# Substitutions in a minibinder against a bacterial DUF305 protein

The target was a bacterial DUF305 domain-containing protein, possibly a single domain of it. The site was a largely helical surface, with exposed methionines and a leucine bordered by charged residues and loops. Every structure and binding outcome described here was computed rather than measured.

Target sequence: MNTRIAPILTLALAMSAIGSAQAQTAQTQPATDCSANALHAIVEQGNMMAADQKTSGDVDHDAMMMMAAHNKAASDLAEFEMRCGKSQKAKDAAKQAYDSNREQMTMLQKLLETGP

Starting binder, 64 residues: MTIRQQLKIQIKKFLKKNHDPEARRRFKERLIKRVRKEGKRKGVDPRETQEIINFIKLVMMMAQ

Backbone model:
């Protein structure tokens, strides 16, 4: 605790706490919520994307759309693991899963762009 | 150029400028409403209209 926290300095020193720099660094970073709640939210969102899709009645279109939704969900989980994981082996596996799912999503988009 | 190709270009142009999730959600909703309205006006098969809407959702989803 130092007299360096005159108006703002006192706050900064209450921090030395306080990295205004550390806070600013956190401010510029992507969200870092790695909690179980965050993981469950990702899974829930993926399930809703697939379940809430309206079918057109064309089985080729509908299956390709649902495959794309599942690929998105898998890529989101892989991204969570790459961001939050503690095992480098698991993070490497997640990177491969991410790339594979995004690549398949690109292929499916091209198919759906012209009609199945 | 197909309608889906035109929509993809329009969507990607918007997404390049706008990263706010709420702005993207509103854009998607407006675009879908317009596609439904235009499909009805022009007598487009409801199946085709739904496929175009699904394609909009796919393009938006891939940008996440």
């Amino acid at each position: 605790m130092n007299t360096r926290i005159a108006p703002i300095l006192t706050l900064a020193l209450a921090m030395s706490a306080i990295g205004s720099a550390q806070a600013q660094t956190a401010q510029t970073q992507p969200a870092t919520d790695c909690s179980a709640n965050a993981l469950h939210a990702i899974v829930e969102q993926g399930n809703m994307m697939a379940a809430d899709q309206k079918t057109s009645g064309d089985v080729d279109h509908d299956a390709m759309m649902m495959m794309a939704a599942h690929n998105k969900a898998a890529s989101d989980l892989a991204e969570f693991e790459m961001r939050c994981g503690k095992s480098q082996k698991a993070k490497d596996a997640a990177k491969q899963a991410y790339d594979s799912n995004r690549e398949q999503m690109t292929m499916l988009q091209k198919l759906l762009e012209t009609g199945p | 150029m197909t309608i889906r190709q035109q929509l993809k270009i329009q969507i990607k142009k918007f997404l390049k400028k706008n990263h706010d999730p709420e702005a993207r959600r509103r854009f998607k909703e407006r675009l879908i409403k317009r596609v439904r309205k235009e499909g009805k006006r022009k007598g487009v098969d409801p199946r085709e209209t739904q496929e175009i809407i699904n394609f909009i959702k796919l393009v938006m989803m891939m940008a996440q």

The binder's third helix lay across target M49, M65, M105 and L112 and reached the loop spanning target K54 to D58. Its first helix met target E113. Each mutant was made from, and compared with, the best design so far.

## E51K

Binder E51, in the third helix, hydrogen-bonded to target S56 and touched H61, but lay near the like-charged D58. The mutant was predicted to bind much more tightly and became the best design so far. K51 formed a salt bridge with target D58, probably turning repulsion into attraction. The binder also repositioned, and its R4 gained hydrogen bonds to the backbone of target G115 and P116.

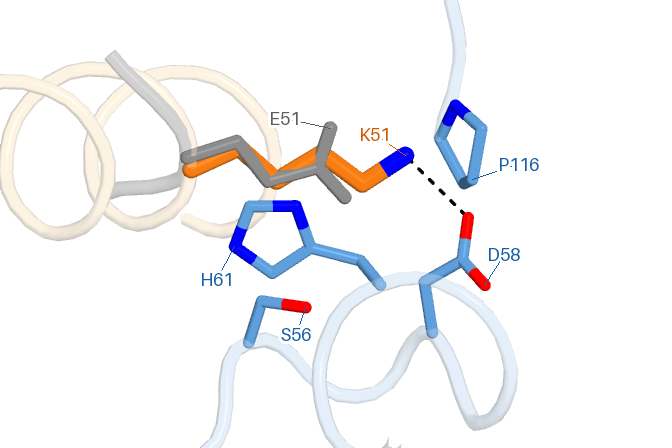
E51K with target S56, D58, H61 and P116; the old side chain is gray, the new one orange and target residues blue. Only one of the repeated predictions is pictured each time, with dashes for its possible hydrogen bonds; the text counts only contacts that most of the models share.

## T2I

Binder T2, in the N-terminal loop, hydrogen-bonded to the backbone of target E113 and touched T114. Isoleucine was predicted to be strongly deleterious. It met target I5 instead, and in the altered pose binder R4 lost its backbone hydrogen bonds. The threonine hydroxyl may have helped anchor this end of the binder.

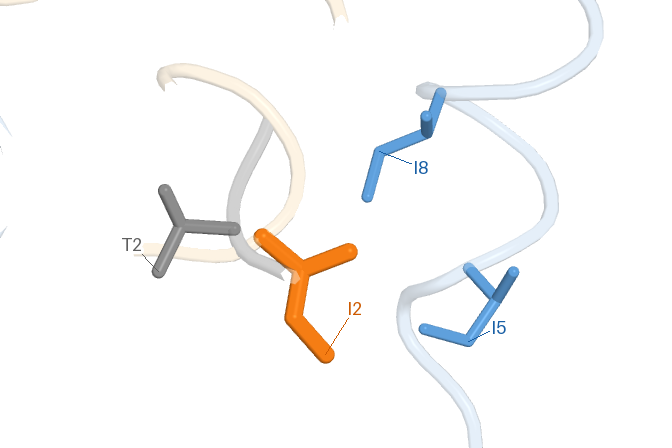
T2I with target I5 and I8, the old binder overlaid on the new pose.

## K57R

Binder K57, in the third helix, only grazed target D52. The substitution was predicted to be neutral and was not retained. Although the binder moved, arginine merely brushed target K54, suggesting that neither basic residue contributed much.

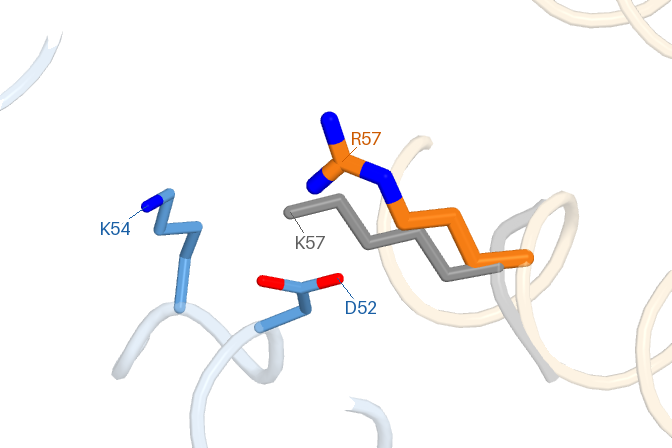
K57R with target D52 and K54.

## R47V

Binder R47, early in the third helix, rested against target S56. Predicted binding was essentially unchanged with valine, and arginine was kept. V47 made the same contact, which apparently needed neither length nor charge.

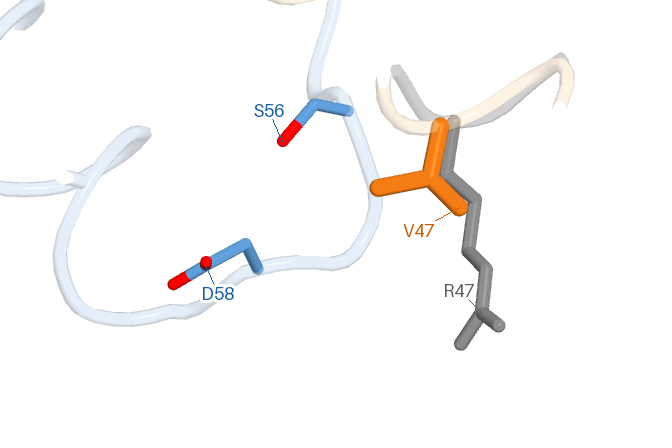
R47V with target S56 and D58.

## L58E

Binder L58, in the third helix, lay against target M65 and Q109. This mutant was predicted to bind far more weakly. No reliable binding arrangement emerged, plausibly because burying a carboxylate against methionine is costly.

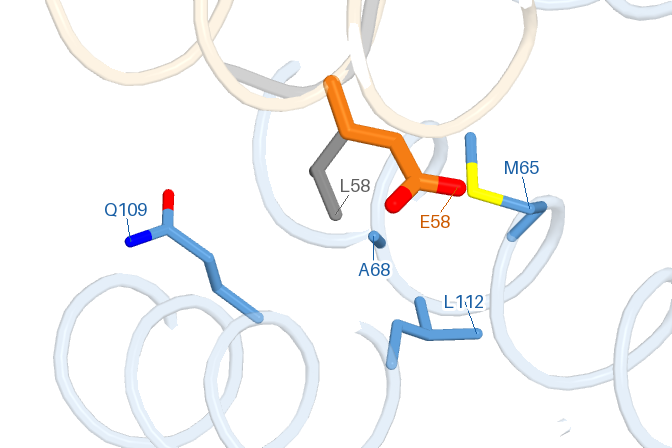
L58E overlaid on the earlier design's pose, with target M65, A68, Q109 and L112.

## N54L

Binder N54, also in the third helix, hydrogen-bonded to target H61 and the backbone of target K54, and touched M65. Leucine was predicted to be highly deleterious. It contacted target Q53, T55, H61 and M65 but could not replace the amide's hydrogen bonds, which probably helped position the helix. The binder moved, and new hydrogen bonds from its Q50 and K57 did not make up for the losses, which included those from its R4.

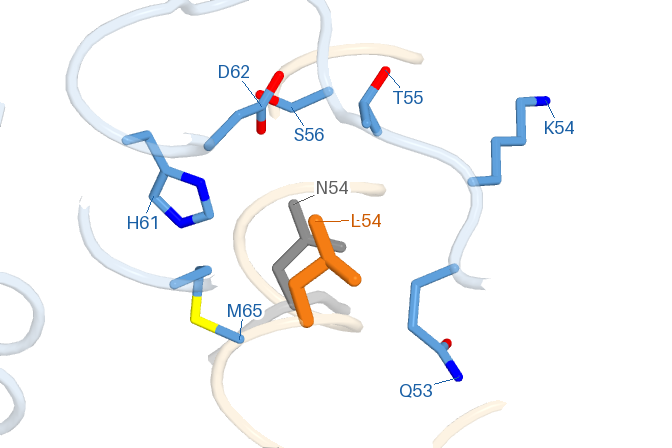
N54L with target Q53, K54, T55, H61 and M65.

## K51T

Binder K51 formed a salt bridge with target D58 and touched H61. With threonine, the design was predicted to bind much more weakly. Contact with target H61 remained, but the salt bridge and the backbone hydrogen bonds from binder R4 disappeared. Lysine's advantage therefore seemed to involve its charge and reach, beyond simply removing glutamate.

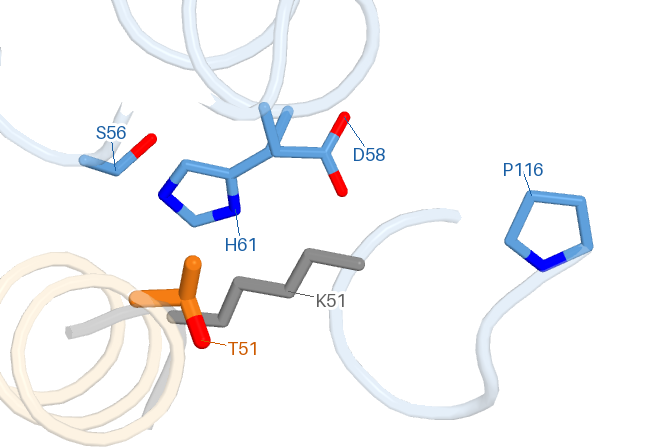
K51T with target S56, D58, H61 and P116.

## F55D

Binder F55, in the third helix, covered target Q109, L112 and E113. Aspartate was predicted to be severely deleterious. The mutant could not be placed on the target with confidence. It had probably both uncovered the target leucine and brought a negative charge close to target E113.

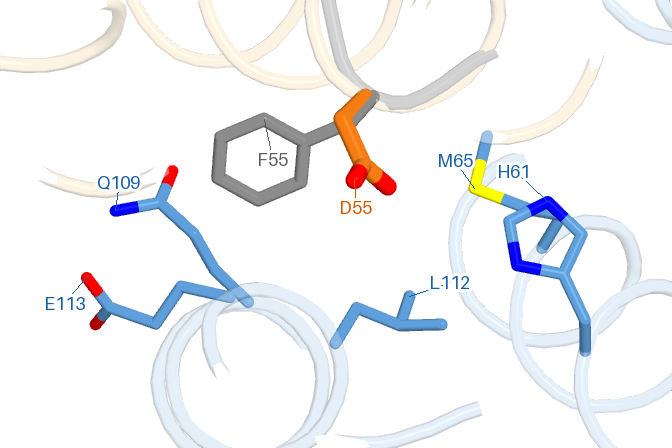
F55D overlaid on the earlier design's pose, with target M65, Q109, L112 and E113.

## L58V

Here binder L58, which contacted target M65 and Q109, was shortened to valine. Much weaker binding was predicted. In a displaced pose, V58 touched target A68, Q109 and L112 but no longer M65, while binder F55 lost target Q109. Hydrophobicity alone appeared insufficient without leucine's length and shape.

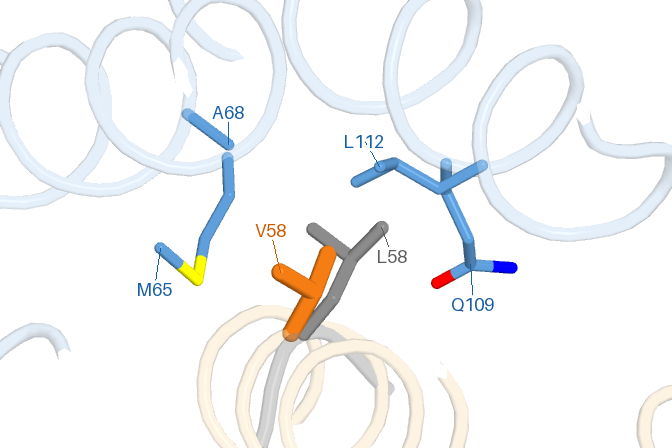
L58V with target M65, A68, Q109 and L112, the old binder overlaid on the new pose.

## R4M

Binder R4, in the first helix, hydrogen-bonded to the backbone of target L112, G115 and P116 and touched E113. The methionine mutant was predicted to bind far more weakly. It retained only the contact with target E113, and the binder shifted. Arginine probably suited this spot because its guanidinium can donate hydrogen bonds to exposed carbonyls at a helix end.

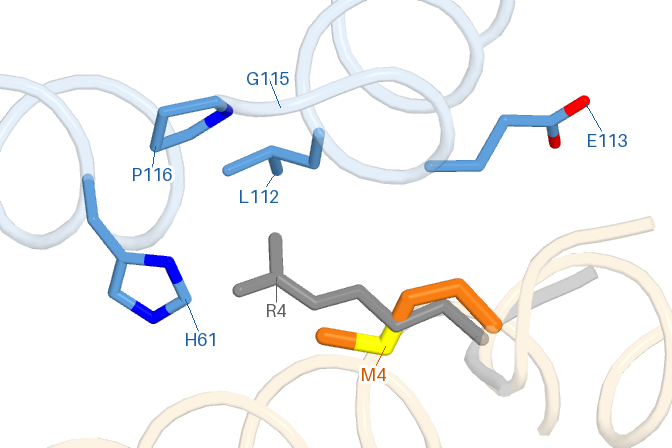
R4M with target L112, E113, G115 and P116.

## F55W

Binder F55, against target Q109, L112 and E113, was next enlarged to tryptophan. The substitution was predicted to be deleterious. W55 kept those contacts and added target M65, but the binder moved and its T2 lost the hydrogen bond to target E113. The larger ring may have fitted less well.

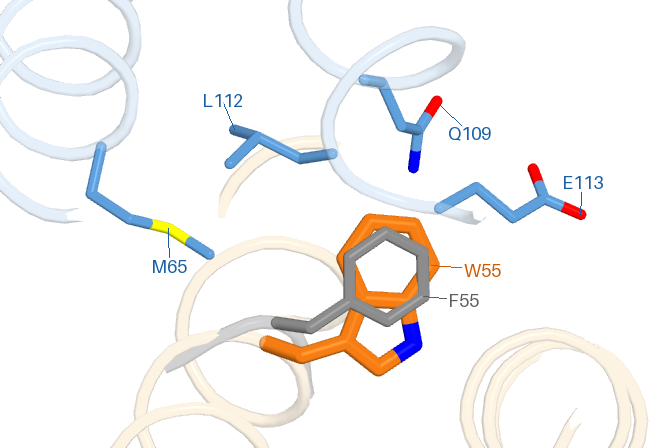
F55W with target M65, Q109, L112 and E113.

## M61Y

Binder M61, late in the third helix, nestled among target M49, A68, A69 and K72. With tyrosine, the design was predicted to bind more weakly. Y61 reached target Q45 but left A68, and binder F55 and L58 both lost target Q109. A rigid ring probably displaced the helix where flexible methionine had fitted.

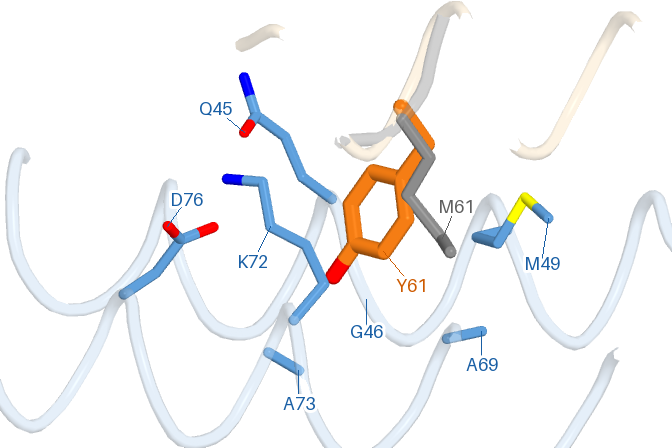
M61Y with target Q45, M49, A69 and K72, the old binder overlaid on the new pose.

## M62V

Binder M62, near the end of the third helix, touched target M105 and Q109, and its backbone hydrogen-bonded to target R102. Valine was predicted to be beneficial, and this mutant became the best design so far. V62 preserved those interactions while the binder settled differently: its second helix gained contacts from L31 and R34 to target M15, and from K42 to target P7. The smaller side chain may have permitted this, although the local contacts did not explain the gain.

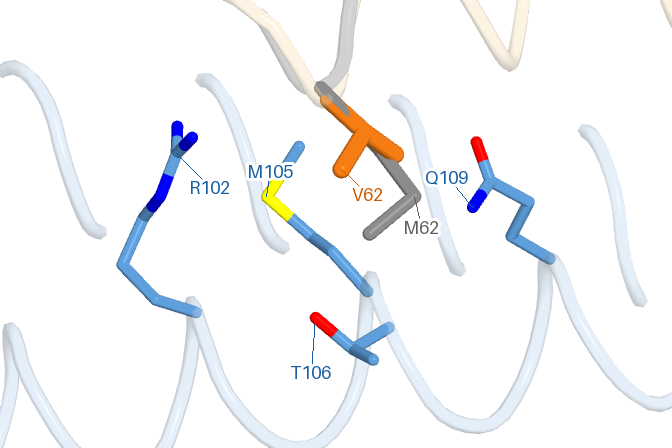
M62V with target R102, M105, T106 and Q109, the old binder overlaid on the new pose.

## V59N

Binder V59, in the third helix, made only glancing contact with target Q109. The mutant was predicted to bind more weakly. N59 gained a hydrogen bond to target Q109, but the binder's T2 hydrogen bond and its L31 and K42 contacts were lost. The new bond apparently did not offset these distant losses.

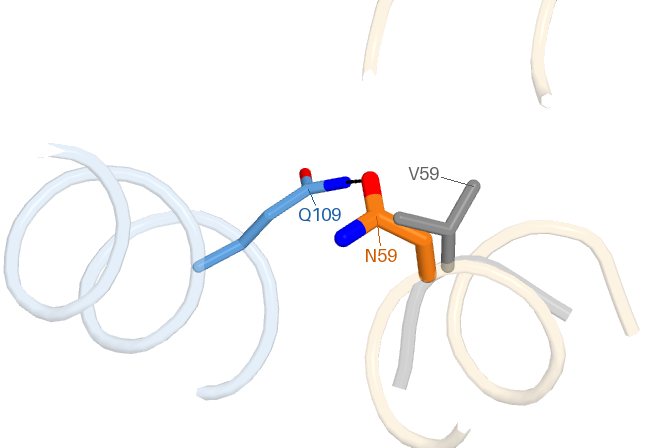
V59N with target Q109.

## M61W

In the best design so far, binder M61 touched target M49, A69, K72 and M105. Tryptophan was predicted to be strongly deleterious. W61 added target G46 and A73 but left M105, and binder L58 lost target Q109. Despite new hydrogen bonds elsewhere, a bulky ring again seemed to disturb neighboring packing.

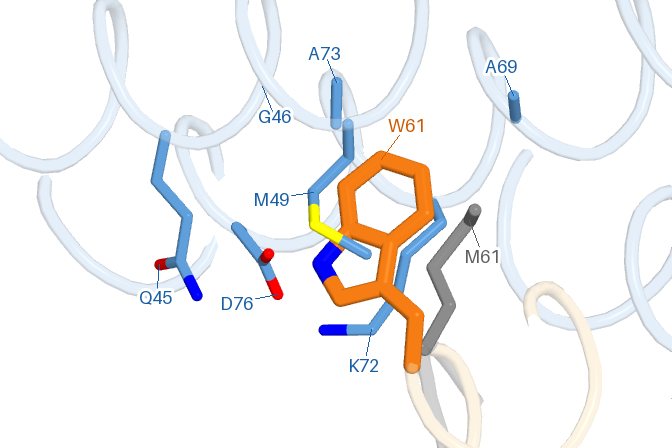
M61W with target G46, M49, A69, K72 and A73.

## G43E

Binder G43, in the loop before the third helix, hydrogen-bonded through its backbone to target R4. Glutamate was predicted to be neutral and was not carried forward. E43 had no persistent target contact, suggesting that the original bond mattered little.

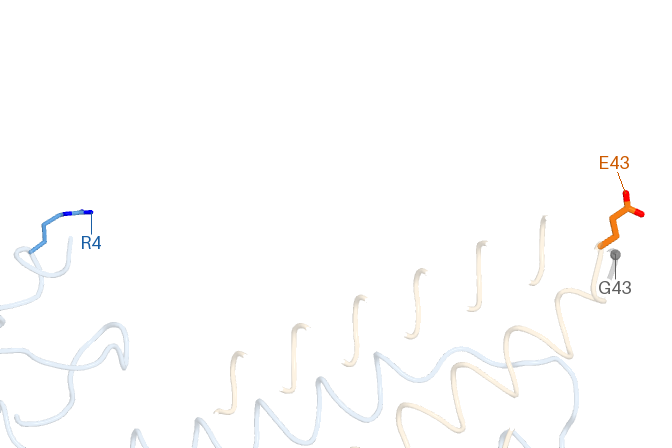
G43E with target R4.

## Q64E

Binder Q64, the C-terminal residue, lightly touched target K72 and R102. No appreciable change in binding was predicted, and glutamine stayed. E64 formed a salt bridge with target K72, while binder R34 lost target M15. An exposed ion pair at a mobile chain end may be worth little.

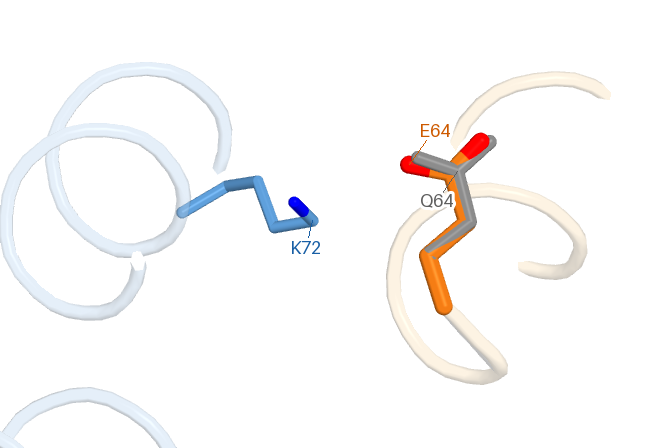
Q64E with target K72.

## Final design and interface preferences

The best design overall carried E51K+M62V and was predicted to bind much more tightly than the starting binder, with a confidently modelled interface.

Final sequence: MTIRQQLKIQIKKFLKKNHDPEARRRFKERLIKRVRKEGKRKGVDPRETQKIINFIKLVMMVAQ

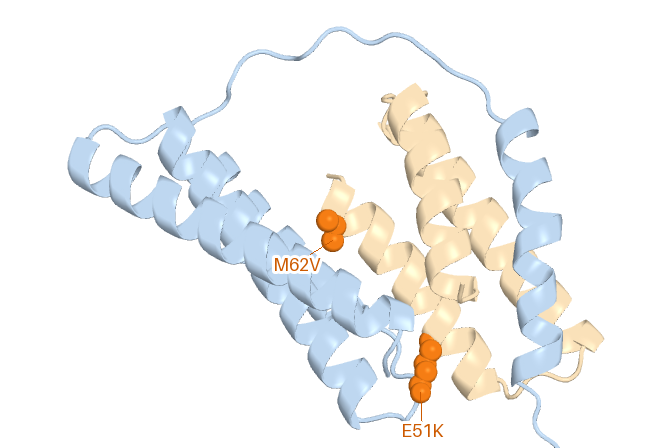
The final complex, with the target pale blue, the binder pale orange and side chains that differ from the start as orange spheres.

The predictions favored a closely fitted hydrophobic face on the binder's third helix: phenylalanine at 55 against target L112, leucine at 58 against target M65, flexible methionine at 61 beside target M49, and compact valine at 62 against target M105.

Around that face, they favored specific polar partners: lysine at 51 for target D58, asparagine at 54 for target H61 and the adjacent loop backbone, and threonine at 2 and arginine at 4 for the target's C-terminal backbone. Positions 43, 47, 57 and 64 tolerated the substitutions tried.

The predictions disfavored acidic residues at 51, 55 and 58, larger rings at 55 and 61, a shorter side chain at 58, asparagine at 59, and nonpolar replacements at 2, 4 and 54. An added hydrogen bond or salt bridge did not by itself ensure tighter predicted binding.